The starting design is a nanobody directed against a limonene-1,2-epoxide hydrolase domain-containing protein from Pseudomonadota. All structures here are predictions, and every binding outcome is computed from them rather than measured.

Target sequence: MSANTQVVMDFVDAWNARDFDRIMSFFDEDSFYHNLPMDPVTGTAAIRGVLEAFFNSASDIDWVVHAISETADGTVLTERSDKFLINRQWMTLPVMGAFEMDGNIIRKWRDYFDLKTFESEMARVSA

Starting nanobody: QVQLQESGGGLVQPGGSLRLSCAASGTLSDIKFVGWYRQAPGKERELVASIFMEDITLYAESVEGRFTISRDNVKNTLYLQMNSLKPEDTAMYYCRDLSEESWGQGTQVTVSS

This is the structural model for those sequences.
């Protein structure tokens, strides 16, 4: 496992441990985060706001990495199931992610997922 | 930058309801991620409700089923409808652009008999 893939696995582990301070330690003022169906955000303040909304909605978190790889230029690619326990039901979102790394900092994070799937899952657990 | 002003707090008995309002000085629909925080005495601020884009809402587990966030882009106002209030909901409530660091004055909600 490369250094960059280990940092991304550590980031996933921070979510699974529900360690919000640790999660935020992977970002700085130049970090870029983009859930592709939505608008991107830049910097720790904006990233915190978005991540906190998901974090606070869930009583448990289980991000499952099905595949992880690194490109020749150091970008880490993941296939994941991001699961959040919301209203006592598991919301599950299949995600493909790309992480551009700068040492221990995520420089750019893009998550690709189907918006209709996300909306359907959120509606189901909120019913 | 859009400025947000909270109102609608007050004293209410347990089981009661309040609706908080958050008036935007600019265009509310320009705020991509907006929500309500609360801070009880001696506690950290807690994000309790948020809206992503137009209609995706997220709620903290402690308020799920009791609080409803909504926004009216014509009136440029964000709302928090709080039902079945408990003493534990006593806090200063803030509306906020989730991507910003600044805080307004807030509006006090006190739930006591």
């Amino acid at each position: 496992m490369s250094a960059n893939t280990q940092v991304v696995m550590d980031f996933v582990d921070a979510w699974n441990a529900r360690d919000f301070d640790r999660i935020m330690s992977f970002f700085d003022e130049d970090s870029f985060y983009h859930n592709l169906p939505m608008d991107p955000v830049t910097g720790t303040a904006a990233i915190r706001g978005v991540l906190e909304a998901f974090f606070n909605s869930a009583s448990d978190i289980d991000w499952v990495v099905h595949a992880i790889s690194e490109t020749a230029d150091g970008t880490v690619l993941t296939e994941r199931s991001d699961k959040f326990l919301i209203n006592r039901q598991w919301m599950t979102l299949p995600v493909m992610g790309a992480f551009e790394m700068d040492g221990n900092i995520i420089r750019k994070w893009r998550d690709y997922f189907d918006l209709k799937t996300f909306e359907s899952e959120m509606a189901r657990v909120s019913a | 930058q859009v400025q947000l002003q909270e109102s609608g707090g007050g004293l209410v008995q347990p089981g009661g309801s309040l609706r908080l309002s958050c008036a935007a000085s600019g265009t509310l629909s320009d705020i991509k991620f907006v929500g309500w925080y609360r801070q009880a005495p001696g506690k950290e601020r807690e994000l309790v409700a948020s809206i992503f884009m137009e209609d995706i809402t997220l709620y903290a587990e402690s308020v799920e089923g009791r609080f409803t966030i909504s926004r009216d882009n014509v009136k440029n106002t964000l709302y928090l409808q709080m039902n079945s209030l408990k003493p534990e909901d006593t806090a200063m409530y803030y509306c906020r652009d989730l991507s910003e660091e600044s805080w307004g004055q807030g509006t006090q909600v006190t739930v006591s008999s």

Numbering is sequential along each chain, with no antibody scheme. The binder's CDR1 meets the target through Lys32, beside Asp39, and Phe33, against Val41 and Val50. In CDR2, Phe52 lies against target Met38, Val50, Ala53 and Phe54, while Ile56 and Leu58 reach the helix carrying Phe118 and Met122. Framework residues Tyr37 and Leu47 hydrogen-bond to target Glu52 and Asn56 respectively, and CDR3 rests on target Ala45 and Gly49. This design is the current lead at the outset, and each mutant is made from the lead of the moment.

The modeled complex suggests that Ser99His, in CDR3, loosens binding. Serine only grazes target Ala46, whereas histidine leans on Val41, and the backbone of binder Leu47 gains a hydrogen bond to target Glu52. These added contacts do not explain the loss.

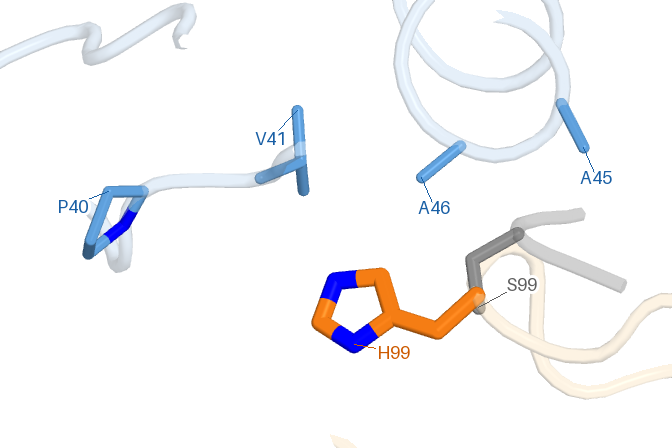
Ser99His near target Val41 and Ala46, with the old side chain gray, the new one orange and target residues blue. Only one of the repeated predictions is pictured each time, with dashes for its possible hydrogen bonds; a bond that most other predictions lack is treated as absent in the text.

What Phe52Asn produces in CDR2 is much weaker predicted binding. The phenyl ring fills a hydrophobic patch of target Met38, Val50, Ala53 and Phe54, and the mutant cannot be placed reliably. A small polar amide is probably a poor match for that surface.

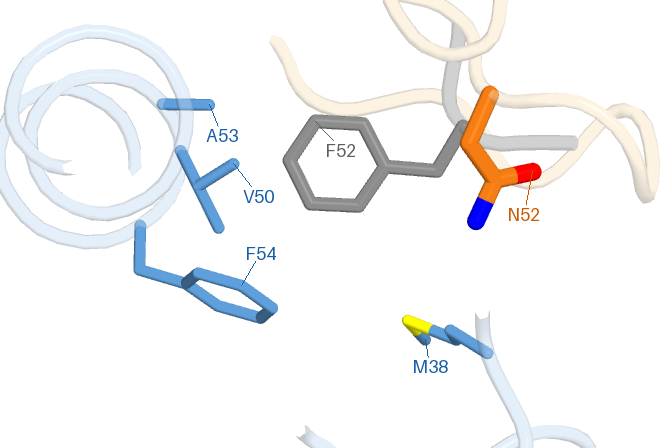
Phe52Asn, overlaid on the earlier pose, with target Met38, Val50, Ala53 and Phe54.

Against the current lead, Ser50His with Glu101Asp likely loses heavily on binding. Ser50 in CDR2 brushes target Ala53, and Glu101 in CDR3 rests on Ala45, near the like-charged Glu29. The mutant has no dependable binding geometry, and this pair alone cannot show which replacement is responsible.

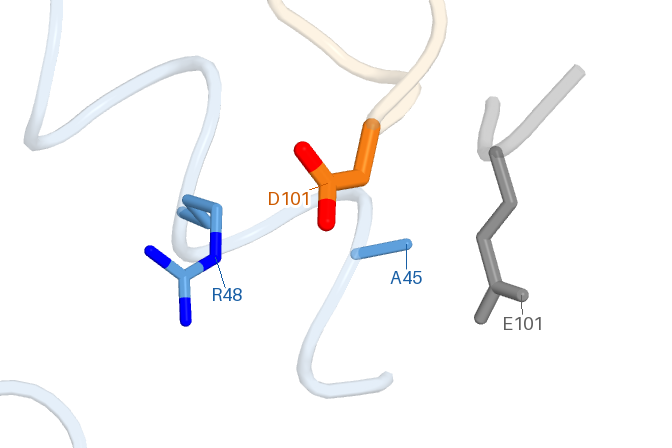
Glu101Asp with target Ala45 and Arg48.

The predicted grip of the Leu98Tyr mutant loosens sharply. This CDR3 leucine sits against target Gly49, where the helix backbone is exposed. With tyrosine the docking becomes uncertain, perhaps because the longer, rigid side chain does not fit so close an approach.

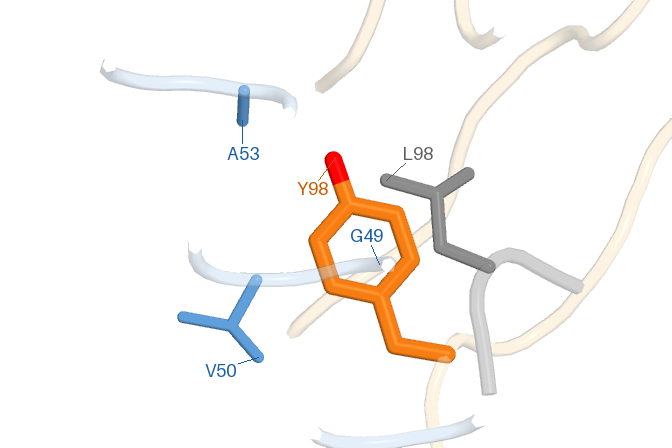
Leu98Tyr with target Gly49, Val50 and Ala53.

When Glu101Trp is applied, binding should weaken greatly. It removes the negative charge near target Glu29 but sets a bulky ring where glutamate touches Ala45, and no trustworthy complex emerges. Any relief of repulsion appears to be outweighed.

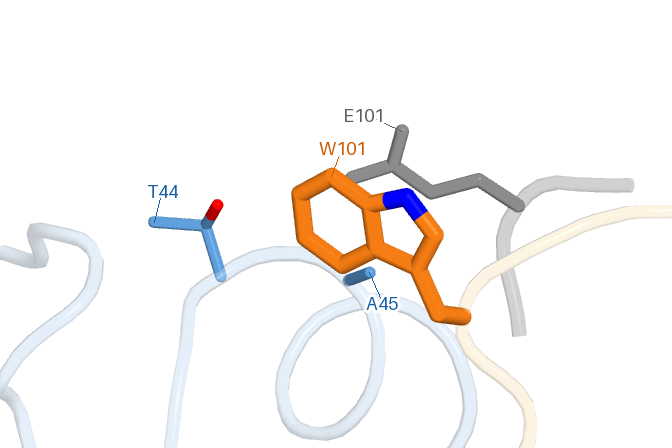
Glu101Trp with target Thr44 and Ala45.

The model suggests that Phe52Trp loosens binding greatly. Tryptophan touches target Met38, Val50, Ala53 and Phe54 just as phenylalanine does, so the contacts give no explanation. The larger ring may fit the same patch less comfortably.

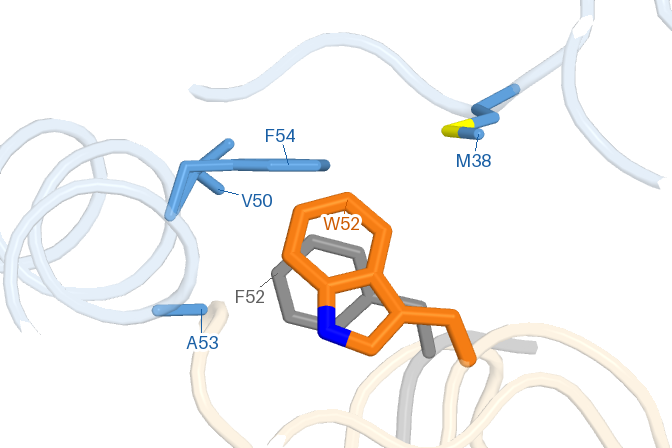
Phe52Trp with target Met38, Val50, Ala53 and Phe54.

Leu58Ala produces far weaker predicted binding. Leucine spans target Ala53, Phe54, Ser57 and Met122, linking two helices, and the mutant has no reliable pose. A methyl group is presumably too short to cover this largely nonpolar site.

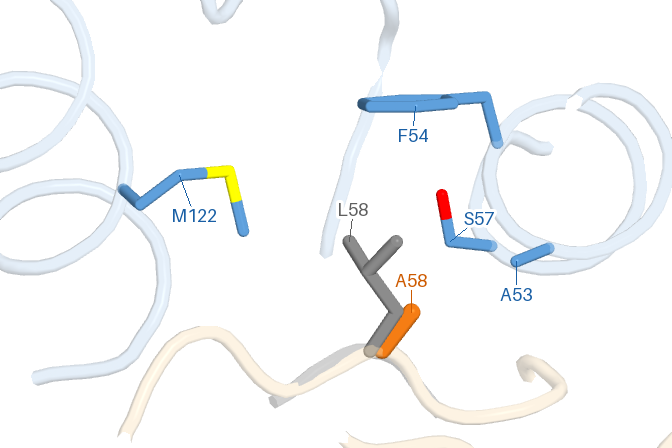
Leu58Ala, overlaid on the earlier pose, with target Ala53, Phe54, Ser57 and Met122.

Against the current lead, Tyr59His likely wins on binding by a wide margin. Both rings at this CDR2 position merely skim target Asn56 and Ser57, so direct contacts do not account for the gain. An effect on the binder's own conformation is possible. This mutant becomes the current lead.

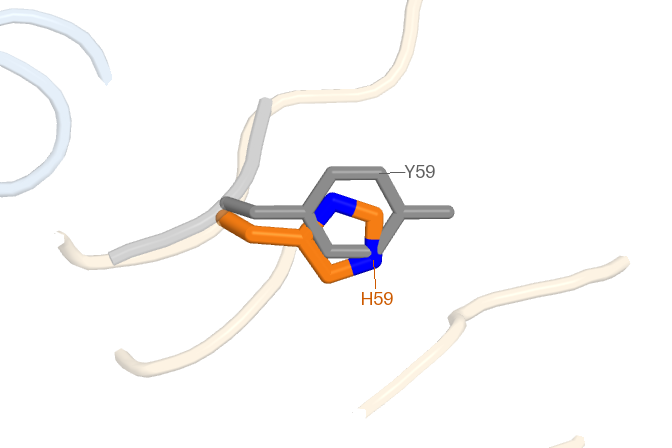
Tyr59His, with no target residue near enough to be drawn.

The modeled grip of the Glu101Ile mutant loosens greatly. The charge near target Glu29 disappears, but the branched side chain keeps only a faint touch on Ala45. Together with the tryptophan result, this suggests that the position is ill suited to a hydrophobic residue.

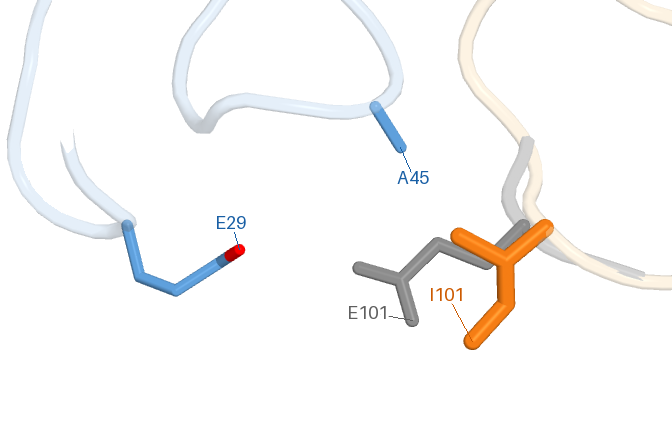
Glu101Ile with target Glu29 and Ala45.

With Phe52Ile applied, binding should weaken. Isoleucine keeps target Phe54 but gives up Met38, Val50 and Ala53. It is hydrophobic, yet seems to lack the reach and flat face needed to cover the patch.

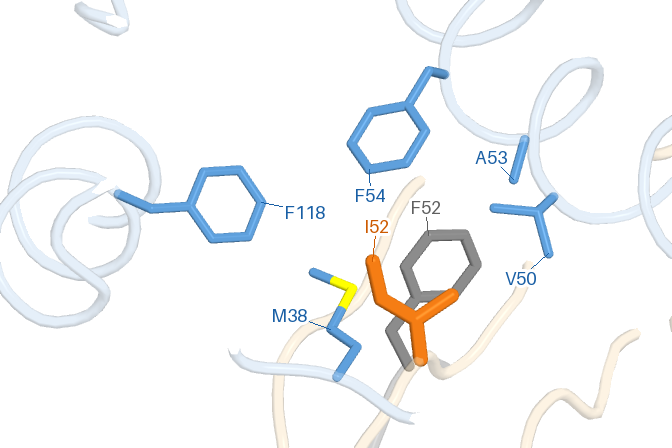
Phe52Ile with target Met38, Val50, Ala53, Phe54 and Phe118.

The predicted complex suggests that Lys32Thr tightens binding. In the current lead, lysine hardly reaches target Asp39, whereas threonine nestles against it and forms a hydrogen bond. A short, well-placed hydroxyl seems more useful here than a long, flexible side chain of opposite charge. Thr32 joins His59 in the current lead.

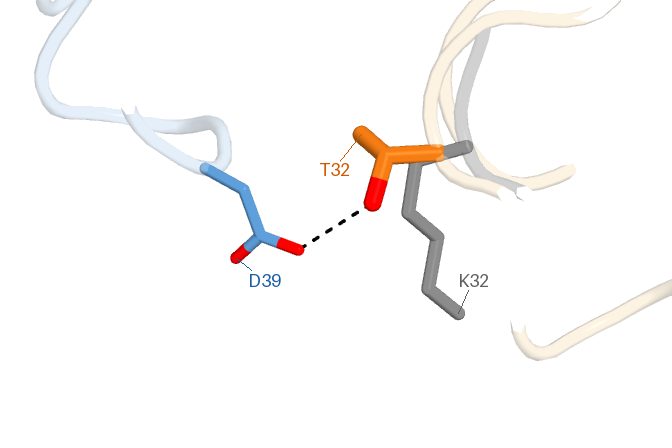
Lys32Thr with target Asp39.

What Phe33Asp produces is much weaker computed binding. The ring lies across target Met38, Asp39, Val41 and Val50, while aspartate only grazes Met38 and Val50, and binder Thr32 loses its close fit against Asp39. The replacement probably both strips nonpolar cover and brings an unwelcome negative charge toward Asp39.

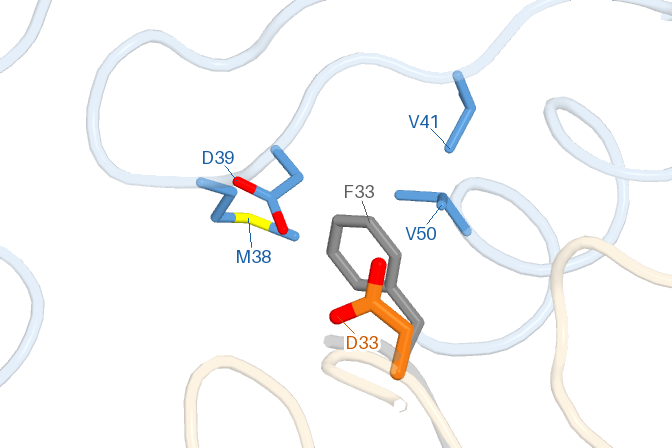
Phe33Asp with target Met38, Asp39, Val41 and Val50.

Against the current lead, Ile56Phe likely loses substantially on binding. Isoleucine touches target Phe118 and Glu119, and phenylalanine shifts to Glu119 and Met122. Binder Phe52 picks up Phe118 but leaves Val50 and Ala53, and binder Asp55 is no longer near the like-charged Glu119. The extra bulk appears to pull CDR2 out of its seat.

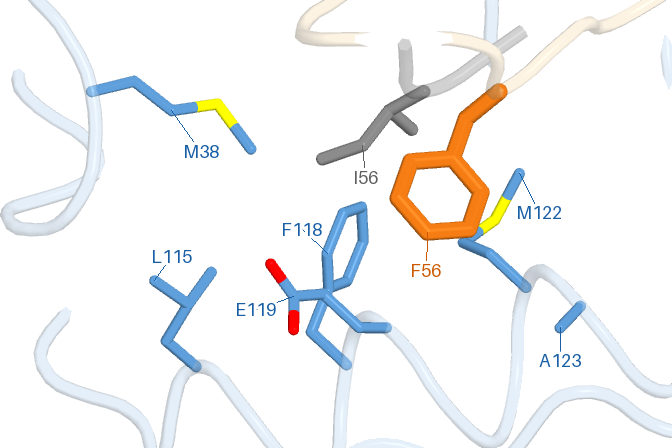
Ile56Phe with target Met38, Phe118, Glu119 and Met122.

The predicted grip of the His59Met mutant loosens sharply. Histidine has only glancing contact with target Asn56 and Ser57, yet methionine leaves the complex without a credible pose. Again the contacts do not explain why this position matters so much.

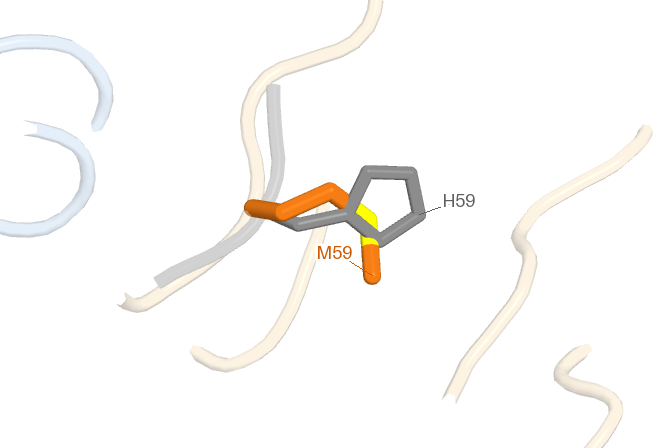
His59Met, overlaid on the earlier pose, with no target residue near enough to be drawn.

When Phe52Asn and Leu58Gly are applied together, binding should weaken greatly. The pair removes the ring from the target's Met38 and Phe54 patch and the leucine from Phe54 and Met122, and the placement becomes unreliable. Asn52 alone was already very damaging, so the glycine's share is unknown.

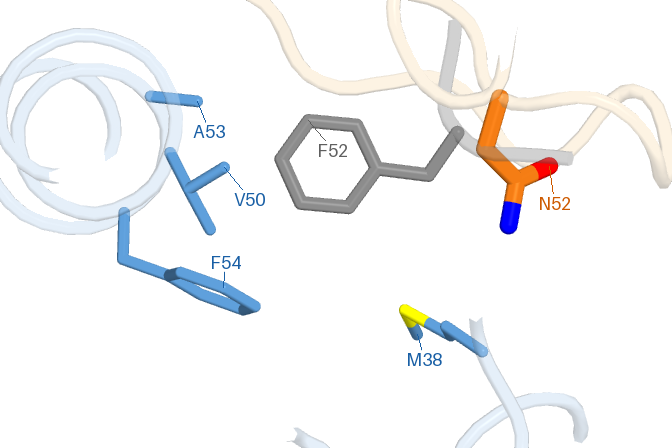
Phe52Asn, overlaid on the earlier pose, with target Met38, Val50, Ala53 and Phe54.

The modeled complex suggests that Phe52Leu loosens binding. Leucine retains target Met38, Ala53 and Phe54 but misses Val50. With smaller, larger and polar replacements all falling short, the site seems to select for the size and shape of a phenyl ring.

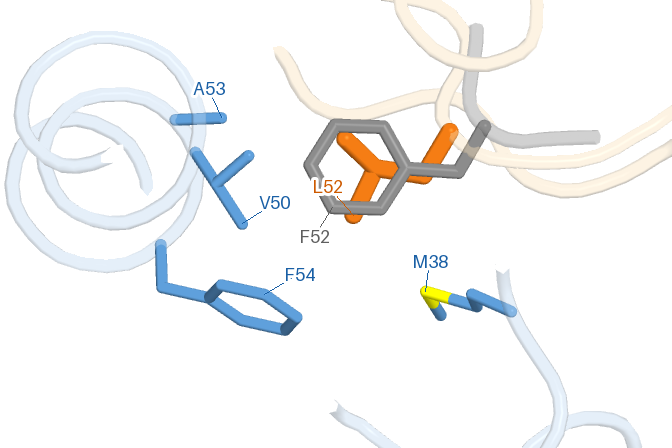
Phe52Leu with target Met38, Val50, Ala53 and Phe54.

Phe33Tyr with Leu58Met produces tighter predicted binding. Tyrosine keeps the ring's contacts with target Met38, Asp39, Val41 and Val50 and adds a hydrogen bond to the Asp39 backbone. Methionine holds Phe54 and Met122 and also reaches Ala53, which leucine no longer does in the current lead. Either could contribute, as neither is tested alone. Both enter the current lead.

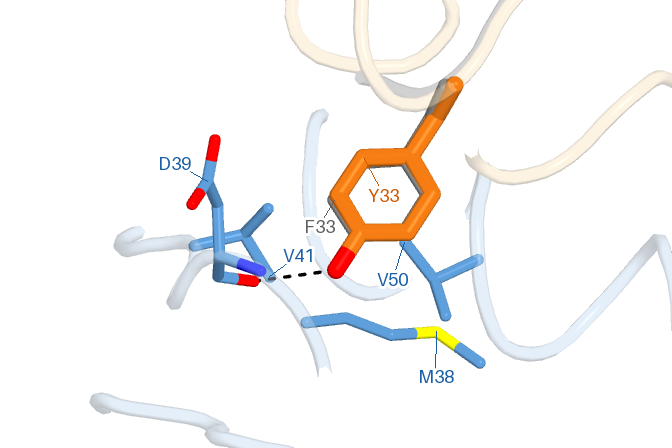
Phe33Tyr with target Met38, Asp39, Val41 and Val50.

Against the current lead, Glu101Asp likely ties on binding. Either acid rests on target Ala45. Binder Tyr37 gains contact and a hydrogen bond with target Glu52, while the Leu47 backbone loses its bond to that residue. The tie points toward Ser50His as the cause of the earlier paired loss, although the background has since changed. The current lead keeps Glu101.

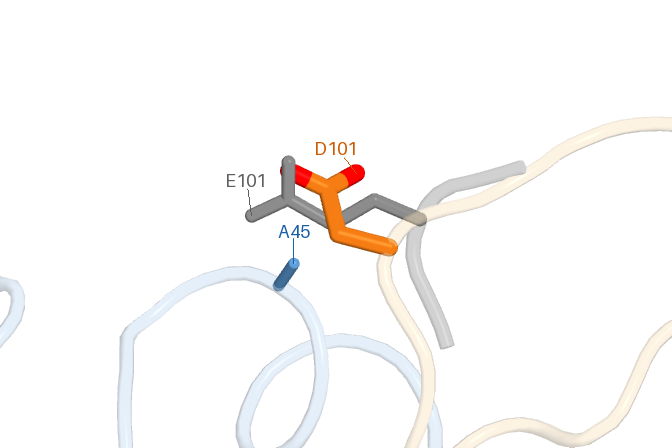
Glu101Asp with target Ala45.

The best design overall carries Lys32Thr, Phe33Tyr, Leu58Met and Tyr59His. It is predicted to bind far better than the starting nanobody, and its interface is modeled with confidence.

Final nanobody: QVQLQESGGGLVQPGGSLRLSCAASGTLSDITYVGWYRQAPGKERELVASIFMEDITMHAESVEGRFTISRDNVKNTLYLQMNSLKPEDTAMYYCRDLSEESWGQGTQVTVSS

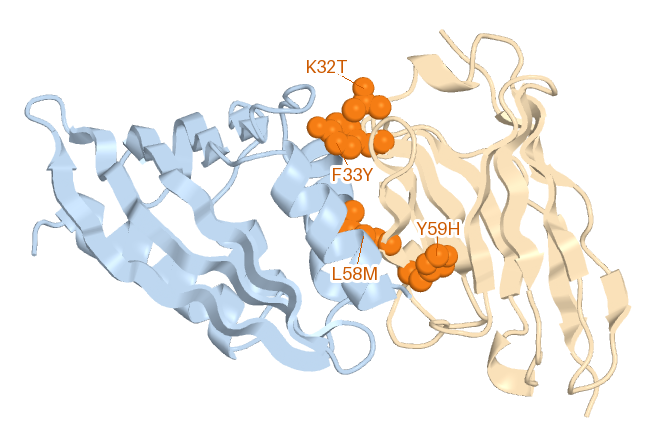
The final complex, with the target pale blue, the binder pale orange and side chains that differ from the start as orange spheres.

The predictions favor a closely fitted hydrophobic center with hydrogen bonds at its rim. On the binder, position 52 does best as phenylalanine, covering target Met38, Val50, Ala53 and Phe54. Position 58 suits a long nonpolar side chain, leucine or methionine, reaching target Phe54 and Met122, and position 56 prefers isoleucine to a phenyl ring beside Phe118. Along the target's Asp39 loop, the models favor threonine at 32 and an aromatic ring at 33, where tyrosine can also bond to the backbone. They prefer histidine at 59, for reasons the contacts leave open, and either acid at 101.

The changes they disfavor are charge or small polar groups in the hydrophobic center, truncation at 58, larger rings at 52, 56, 98 or 99, hydrophobic replacements at 101, and probably histidine at 50. Added contacts or the removal of a like charge do not by themselves predict tighter binding to this target.